The target is a SHOCT domain-containing protein from Rhodococcus.

Target sequence: MSTVRATPDNEIAARLAAEFEGHIPKYRIEAVIAGCFADLRGIPAPDLPELGERLARQRLLDLIVRGQDMAIRAREAQLAAQHATDQYIRQVTGGSADDQIADAKALHESGAITAAEFEQLEARALEQKTLRRGEIPSR

Starting nanobody, numbered sequentially along its chain: QVQLVESGGALVQPGGSLRLSCAASGFTLSTAIIRWYRQAPGKEREWVAGMLYGVGFTSYEDSVKGRFTISRDDARNTVYLQMNSLKPEDTAVYYCNVAFGREYWGQGTQVTVSS

Predicted starting complex, target first:
């Protein structure tokens, strides 16, 4: 009948699942372990299971750190984009209405703002132009 | 694109020394397994040395122990093989191999030990 396979990977997977509880699901840990032992093929080492577990632990730690770095960079990019948009809007609302409309049109044509955002900026600039000419709002 | 480029192979006298380099591009050597192989004319490719990055393990084929040393420079993404006390039987094309989910091979660099 079939032979029983030695499964040091199961014991390693259990230890690493406990160590990384709440960070990495067990099925991904098992995939990392399998990849480590596949990569170790052909290396003559007396303590291959111990070395494979140490390598897997380092790869799992690297996955966590890389994921955190990517999330931080995405948040920083989002904040930088908001800042650049805010800064440009402040600049254009400080100029003449015609300048503000031209600047908003350039932003829309470049894809930096939507059509709805352009219309909102245009309407604001025209409102300020009316007030600057000293016209009294009709009722 | 991932590439491994070996360099440092030369003609050298018996007893001499060489340092081979393996520069990785398009790939970071972080938790990769790094190996050196060699192939002499008319022979099969044989394993020479290995390094498990991050766990401090190195291993060497018996005939090169004490003469060859594998090391790395993480800032340059480069692996080295320092070869001392070279013998004519060390004459071969030396290949860098990196394993991280896949195996990557360099083009090889020729080492010739002859008077």
């Amino acid at each position: 009948m079939s032979t029983v396979r030695a499964t040091p990977d199961n014991e390693i997977a259990a230890r690493l699942a406990a160590e990384f509880e709440g960070h990495i699901p067990k099925y991904r840990i098992e995939a990392v372990i399998a990849g480590c032992f596949a990569d170790l093929r052909g290396i003559p080492a007396p303590d291959l299971p111990e070395l494979g577990e140490r390598l897997a632990r380092q790869r799992l730690l690297d996955l966590i750190v890389r994921g955190q770095d990517m999330a931080i960079r995405a948040r920083e990019a989002q904040l930088a984009a908001q800042h650049a948009t805010d800064q440009y809007i402040r600049q254009v609302t400080g100029g003449s209405a015609d300048d503000q409309i031209a600047d908003a049109k350039a932003l829309h044509e470049s894809g930096a703002i939507t059509a709805a955002e352009f219309e909102q900026l245009e309407a604001r600039a025209l409102e300020q132009k009316t007030l600057r000419r000293g016209e009294i709002p009709s009722r | 694109q991932v590439q491994l480029v070996e360099s440092g192979g030369a003609l050298v006298q018996p007893g001499g020394s060489l340092r081979l380099s393996c520069a990785a591009s398009g790939f970071t050597l972080s938790t990769a397994i790094i190996r050196w192989y060699r192939q002499a004319p008319g022979k099969e490719r044989e394993w020479v040395a290995g390094m498990l990055y991050g766990v401090g393990f190195t291993s060497y084929e018996d005939s090169v122990k004490g003469r060859f040393t594998i090391s790395r420079d993480d800032a340059r993404n480069t692996v080295y093989l320092q070869m001392n006390s070279l013998k004519p039987e060390d004459t071969a094309v030396y290949y860098c191999n990196v394993a991280f989910g896949r195996e990557y091979w360099g083009q090889g660099t020729q080492v010739t030990v002859s008077s």

All structures and binding outcomes here are computed predictions, not measurements.

## Positions 33 and 99

What do p.Ile33Arg and p.Ala99Pro do to the starting nanobody? The calculation disfavors them. In CDR1, the first binding loop, Ile33 rests against the target's Asp39, Leu40, Ile43 and Leu55, while Ala99 in CDR3 also meets Asp39. The mutant has no reliable placement, perhaps because a charge suits this greasy patch poorly or proline constrains CDR3.

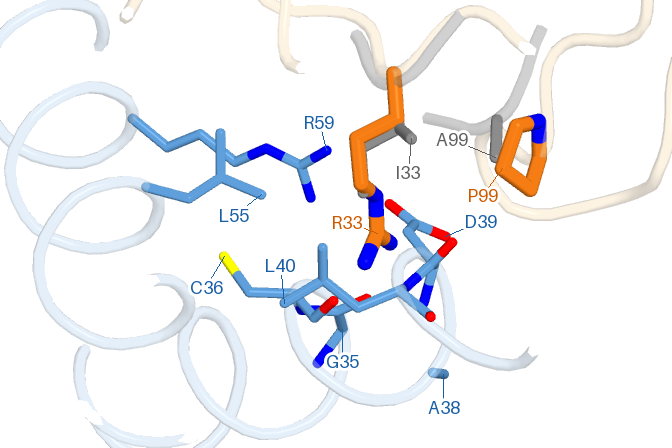
Substitutions p.Ile33Arg and p.Ala99Pro on the earlier pose, with old side chains gray, new ones orange and target residues, including Asp39 and Leu40, blue. Here and below, any dashes link polar atoms that lie close in one sampled model; the text follows the consensus of the predictions, so the two can differ.

## Positions 54, 100 and 101

How does the binder take p.Gly54Ser in CDR2 with p.Phe100Val and p.Gly101Arg in CDR3? The prediction hardly moves, so the start remains the running best. The binder sits differently, losing Phe100's contact with target Arg59 and Gly101's backbone hydrogen bond to target Asp39. None of the new residues makes a lasting contact, leaving the tie unexplained.

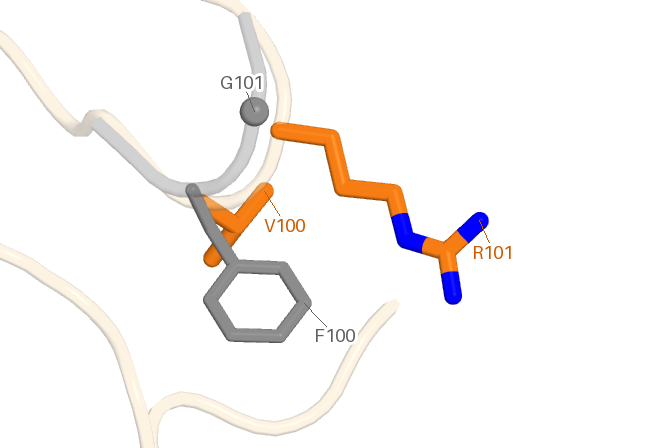
Substitutions p.Phe100Val and p.Gly101Arg, with the old binder overlaid on the new pose.

## Positions 33 and 101

What about p.Ile33Leu with p.Gly101Ile? By the model, this mutant is less likely to bind, and its placement is uncertain. Leucine stays hydrophobic but branches differently, while isoleucine adds bulk where the binder's backbone meets target Asp39. Either could spoil the fit.

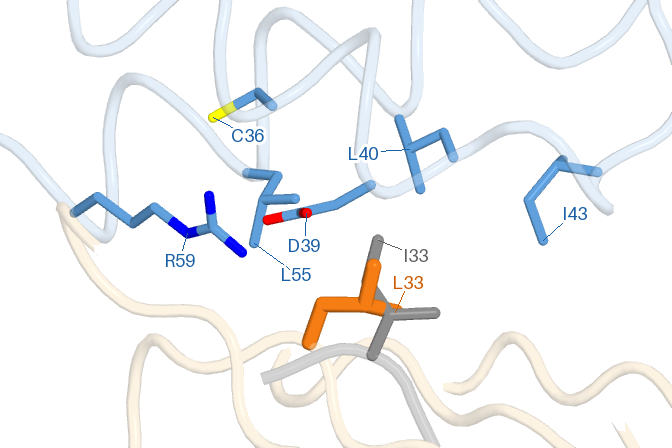
Substitution p.Ile33Leu among target Asp39, Leu40, Ile43 and Leu55.

## Positions 35, 57 and 100

Where do p.Arg35Phe, p.Phe57Met and p.Phe100Gln lead? They are computed to be unfavorable, with no dependable pose. Binder Arg35 hydrogen-bonds to the backbone of target Asp39, which a phenylalanine side chain cannot do. The mutant also gives up the rings that lie against target Ala45 and Leu51 (Phe57) and Arg59 (Phe100).

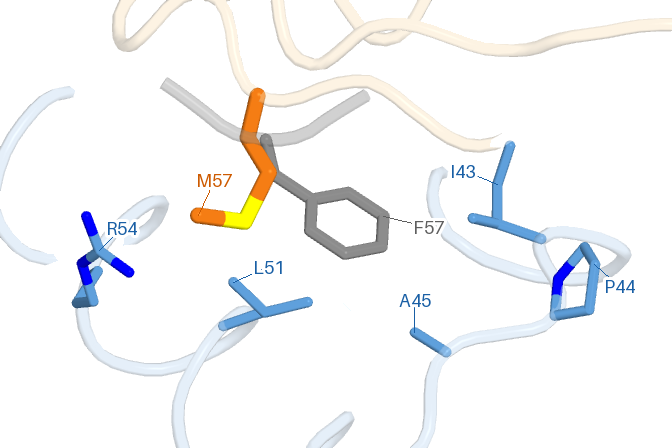
Substitution p.Phe57Met on the earlier pose, near target Ala45 and Leu51.

## Positions 35, 54 and 101

Do p.Arg35Asp, p.Gly54Lys and p.Gly101Asn change the picture? Binding becomes less likely, by the model, which cannot confidently position the mutant. Aspartate in place of Arg35 may repel target Asp39, though replacing either glycine could also matter.

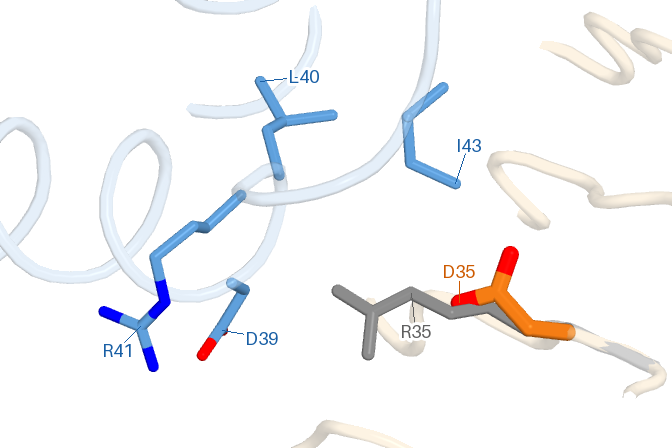
Substitution p.Arg35Asp on the earlier pose, near target Asp39, Arg41 and Ile43.

## Positions 31 and 33

What happens with p.Thr31Val and p.Ile33Val, both in CDR1? The calculation strongly favors the pair, and this becomes the running best. Val31 keeps the backbone hydrogen bond to target Arg59 and trades contact with target Gln58 for Asp62. The shorter Val33 still touches target Asp39, Leu40 and Ile43, leaving Leu55 to binder Leu52. Binder Thr28 gains a hydrogen bond to target Arg66. The loop may settle more snugly, but neither valine can be credited alone.

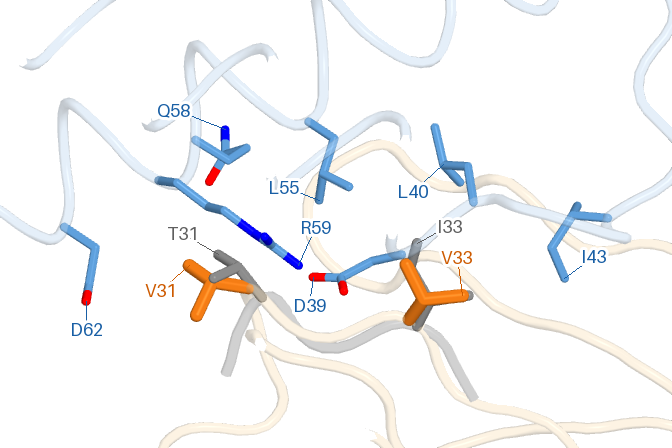
Substitutions p.Thr31Val and p.Ile33Val beside target Asp39, Leu40, Arg59 and Asp62.

## Positions 28, 99 and 101

With both valines carried forward, how do p.Thr28Asn, p.Ala99Asp and p.Gly101Arg fare? They are computed to be highly unfavorable. The binder shifts, the hydrogen bonds from Thr28 to target Arg66 and Gly101 to target Asp39 vanish, and Asp99 merely grazes target Met70. An acid introduced beside Asp39 plausibly helps push CDR3 away.

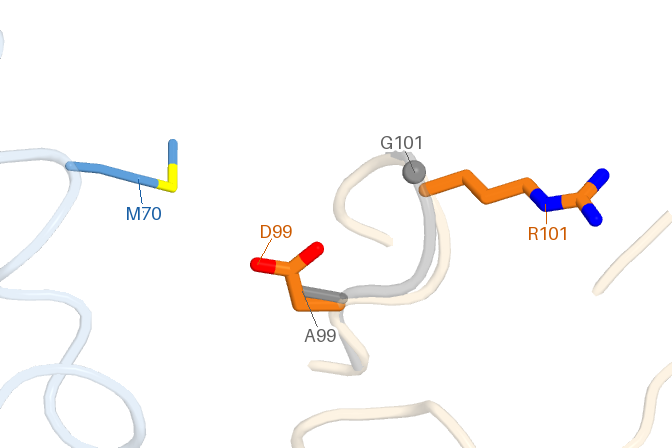
Substitutions p.Ala99Asp and p.Gly101Arg with target Met70, the old binder overlaid on the new pose.

## Positions 55, 57 and 100

What comes of p.Val55Glu, p.Phe57Ile and p.Phe100Arg? The model finds this mutant far less likely to bind. Glu55 forms a salt bridge with target Arg54 but loses the backbone hydrogen bond to it. Ile57 reaches target Leu51 but no longer Ile43 or Ala45, and Arg100 only brushes target Asp39 and Arg59. The new charge pair apparently cannot offset the losses.

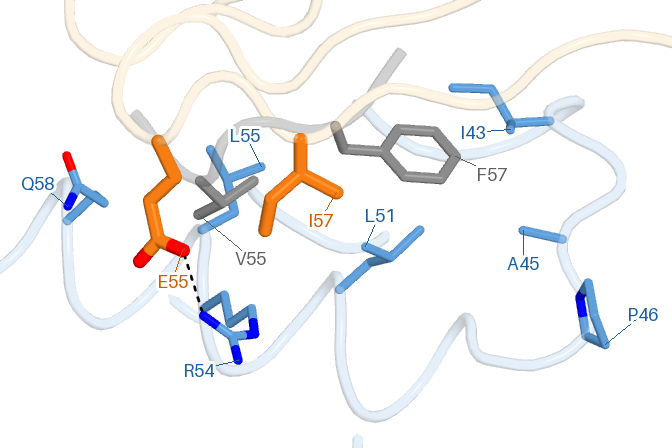
Substitutions p.Val55Glu and p.Phe57Ile near target Ala45, Leu51 and Arg54.

## Positions 31 and 101

How about p.Val31Lys with p.Gly101Ser? The pair is heavily disfavored by the calculation, and no trustworthy pose emerges. Lysine might seem a partner for target Asp62, but Val31 also lies against the target's positive Arg59. Repulsion there, or serine disturbing the backbone bond to target Asp39, could be responsible.

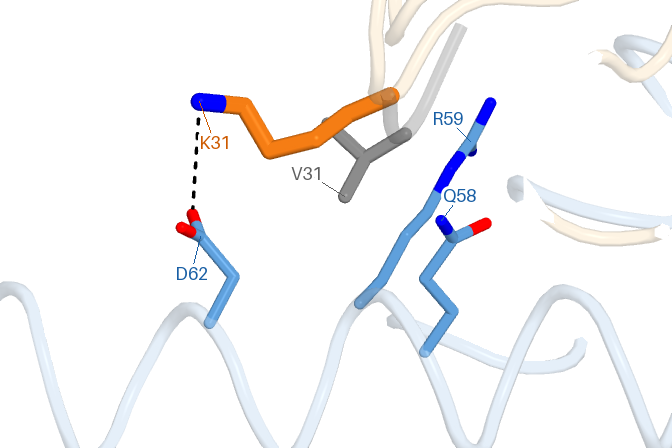
Substitution p.Val31Lys beside target Gln58, Arg59 and Asp62.

## Positions 28, 55 and 100

What is the effect of p.Thr28Tyr, p.Val55Ile and p.Phe100Leu? The calculation is essentially indifferent, and the running best stands. Ile55 preserves the contacts with target Arg54, and Leu100 takes over against target Arg59. Tyr28 drops the hydrogen bond to target Arg66, suggesting that it is dispensable.

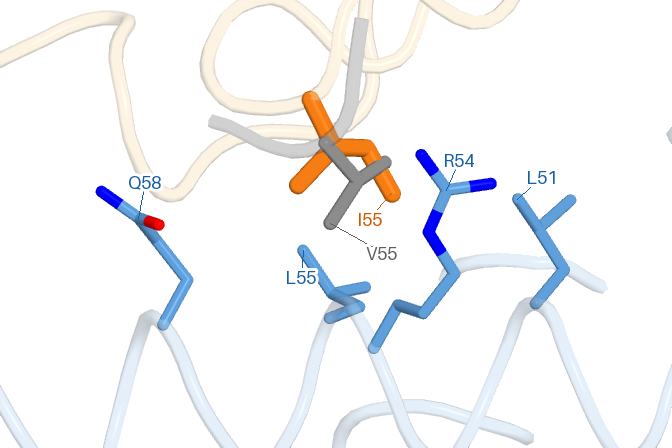
Substitution p.Val55Ile near target Leu51, Arg54 and Gln58.

## Positions 35 and 52

Does shortening side chains with p.Arg35Ser and p.Leu52Val matter? Predicted binding stays about level, and neither is kept. Ser35 loses arginine's hydrogen bonds to the target backbone at Asp39 and Arg41, while Val52 retains target Leu55 but releases Leu40 and Leu51. New contacts may compensate: binder Val31 reaches target Gln58, and binder Phe57 reaches target Pro46.

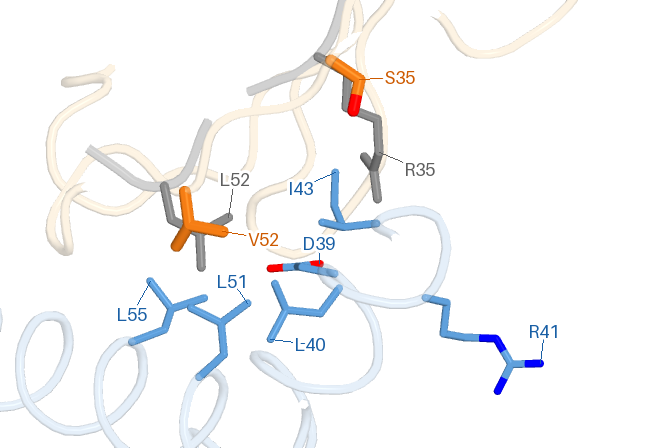
Substitutions p.Arg35Ser and p.Leu52Val with target Asp39, Ile43, Leu51 and Leu55.

## Positions 31, 52 and 99

Where do p.Val31Ile, p.Leu52Ile and p.Ala99Arg take the design? They are computed to be favorable, giving a new running best. Ile31 adds target Gln58 to its contacts, and Ile52 holds target Leu51 and Leu55 while losing Leu40. Arg99 lies against target Asp39, as alanine did. Fuller packing at 31 and complementary charge at 99 are plausible contributors.

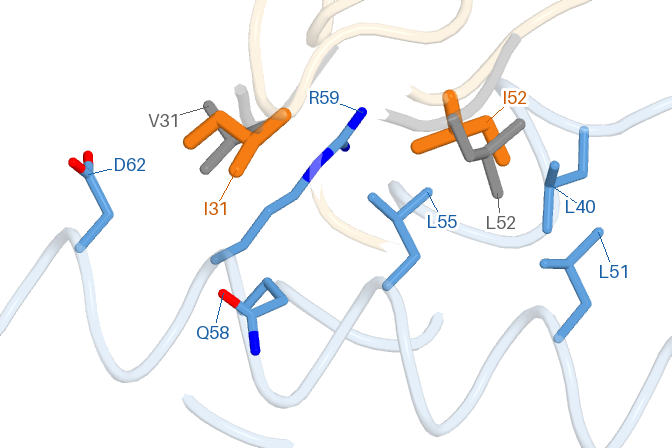
Substitutions p.Val31Ile and p.Leu52Ile with target Leu51, Leu55, Gln58 and Arg59.

## Positions 32, 52 and 54

On that background, what do p.Ala32Arg, p.Ile52Thr and p.Gly54Ala do? Binding is much less likely, by the model. None of the new residues holds a stable contact, and binder Val55 loses its backbone bond to target Arg54. Polar threonine probably suits target Leu51 and Leu55 poorly, and Arg32 may be repelled by target Arg59, which alanine only skimmed.

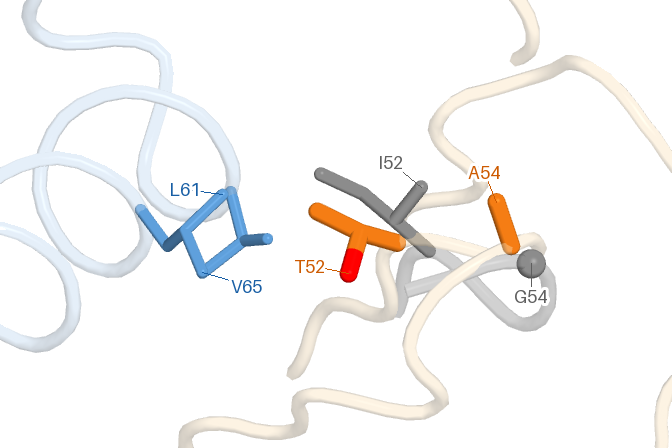
Substitutions p.Ile52Thr and p.Gly54Ala with target Leu61 and Val65, the old binder overlaid on the new pose.

## Positions 57, 59 and 101

What follows from p.Phe57Val, p.Ser59Ala and p.Gly101Asp? The calculation strongly disfavors them. Val57 falls short of target Ile43 and Ala45, and Ala59 lacks the hydroxyl that bonded to the backbone of target Pro44. Asp101 loses glycine's backbone bond to target Asp39, possibly through charge repulsion.

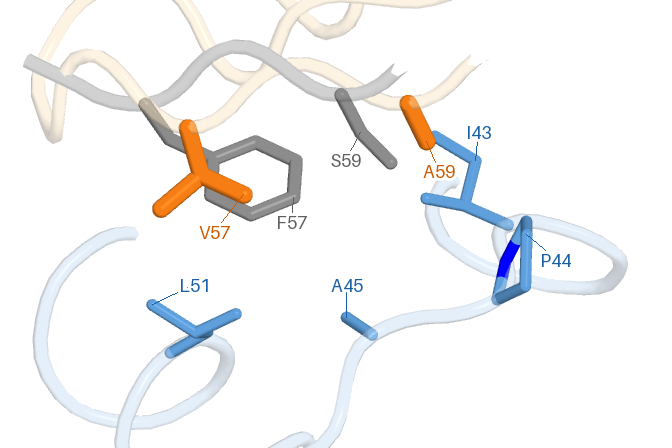
Substitutions p.Phe57Val and p.Ser59Ala beside target Ile43, Pro44, Ala45 and Leu51.

## Positions 54, 55 and 100

How do p.Gly54Ala, p.Val55Leu and p.Phe100Asp turn out? The mutant is more likely to bind, by the model, and becomes the running best. Ala54 settles against target Gln58, which glycine scarcely reached. Binder Leu55 gives up the backbone bond to target Arg54 but adds contact with target Leu51. Asp100 makes only glancing contact, while binder Arg99 gains a backbone hydrogen bond to target Arg59. Closer CDR2 packing may contribute, although Ala54 also appears in a strongly disfavored mutant.

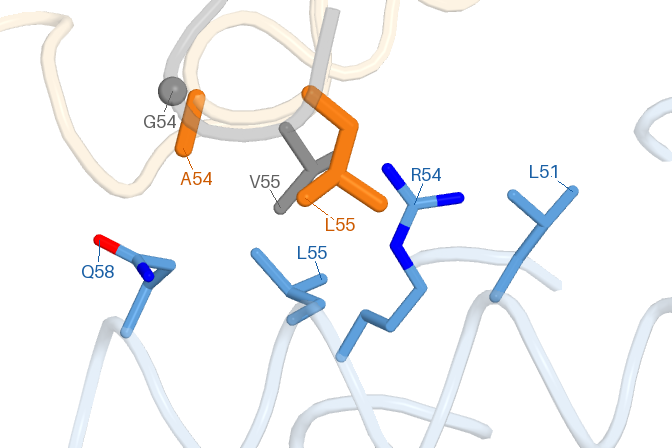
Substitutions p.Gly54Ala and p.Val55Leu near target Leu51, Arg54 and Gln58.

## What the target wants

This last mutant is the best overall, and the calculation favors it far above the start. It carries p.Thr31Ile, p.Ile33Val, p.Leu52Ile, p.Gly54Ala, p.Val55Leu, p.Ala99Arg and p.Phe100Asp.

Final sequence: QVQLVESGGALVQPGGSLRLSCAASGFTLSIAVIRWYRQAPGKEREWVAGMIYALGFTSYEDSVKGRFTISRDDARNTVYLQMNSLKPEDTAVYYCNVRDGREYWGQGTQVTVSS

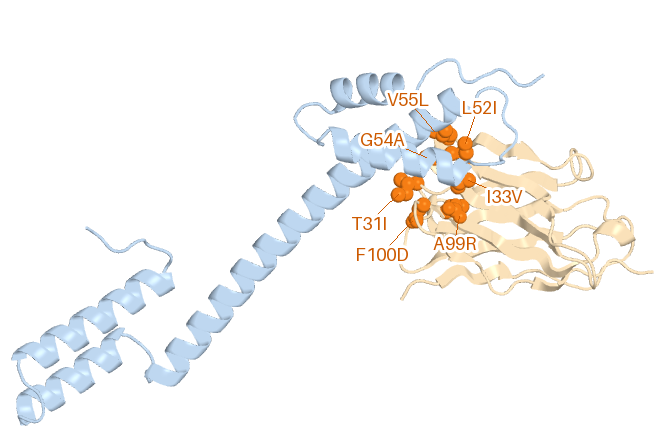
The final complex, with the target pale blue, the binder pale orange and side chains that differ from the start as orange spheres.

Because substitutions always come in groups, preferences at single positions are inferences. The predictions favor branched hydrophobic side chains in CDR1: valine or isoleucine at 31, against target Arg59 and Asp62, and valine at 33, against target Asp39 and Leu40. In CDR2 they favor aliphatic residues at 52 and 55 over the target's leucine-rich patch, with room for alanine at 54. They also favor keeping Phe57 across target Ala45, Pro46 and Leu51, and Ser59 bonded to target Pro44, which the untested framework residue Trp47 also touches.

Around target Asp39, the favored arrangement is a salt bridge from binder Arg99, a backbone hydrogen bond from Gly101 and a bond to the target backbone from Arg35, although serine at 35 is tolerated in one combination. Binder positions 28 and 100 appear more forgiving.

The predictions argue against acids at binder positions 35, 99 or 101, positive charges at 31 to 33, a polar residue at 52 and removing the ring at 57. Every mutant that replaces Gly101 is disfavored, except one that ties in a different pose.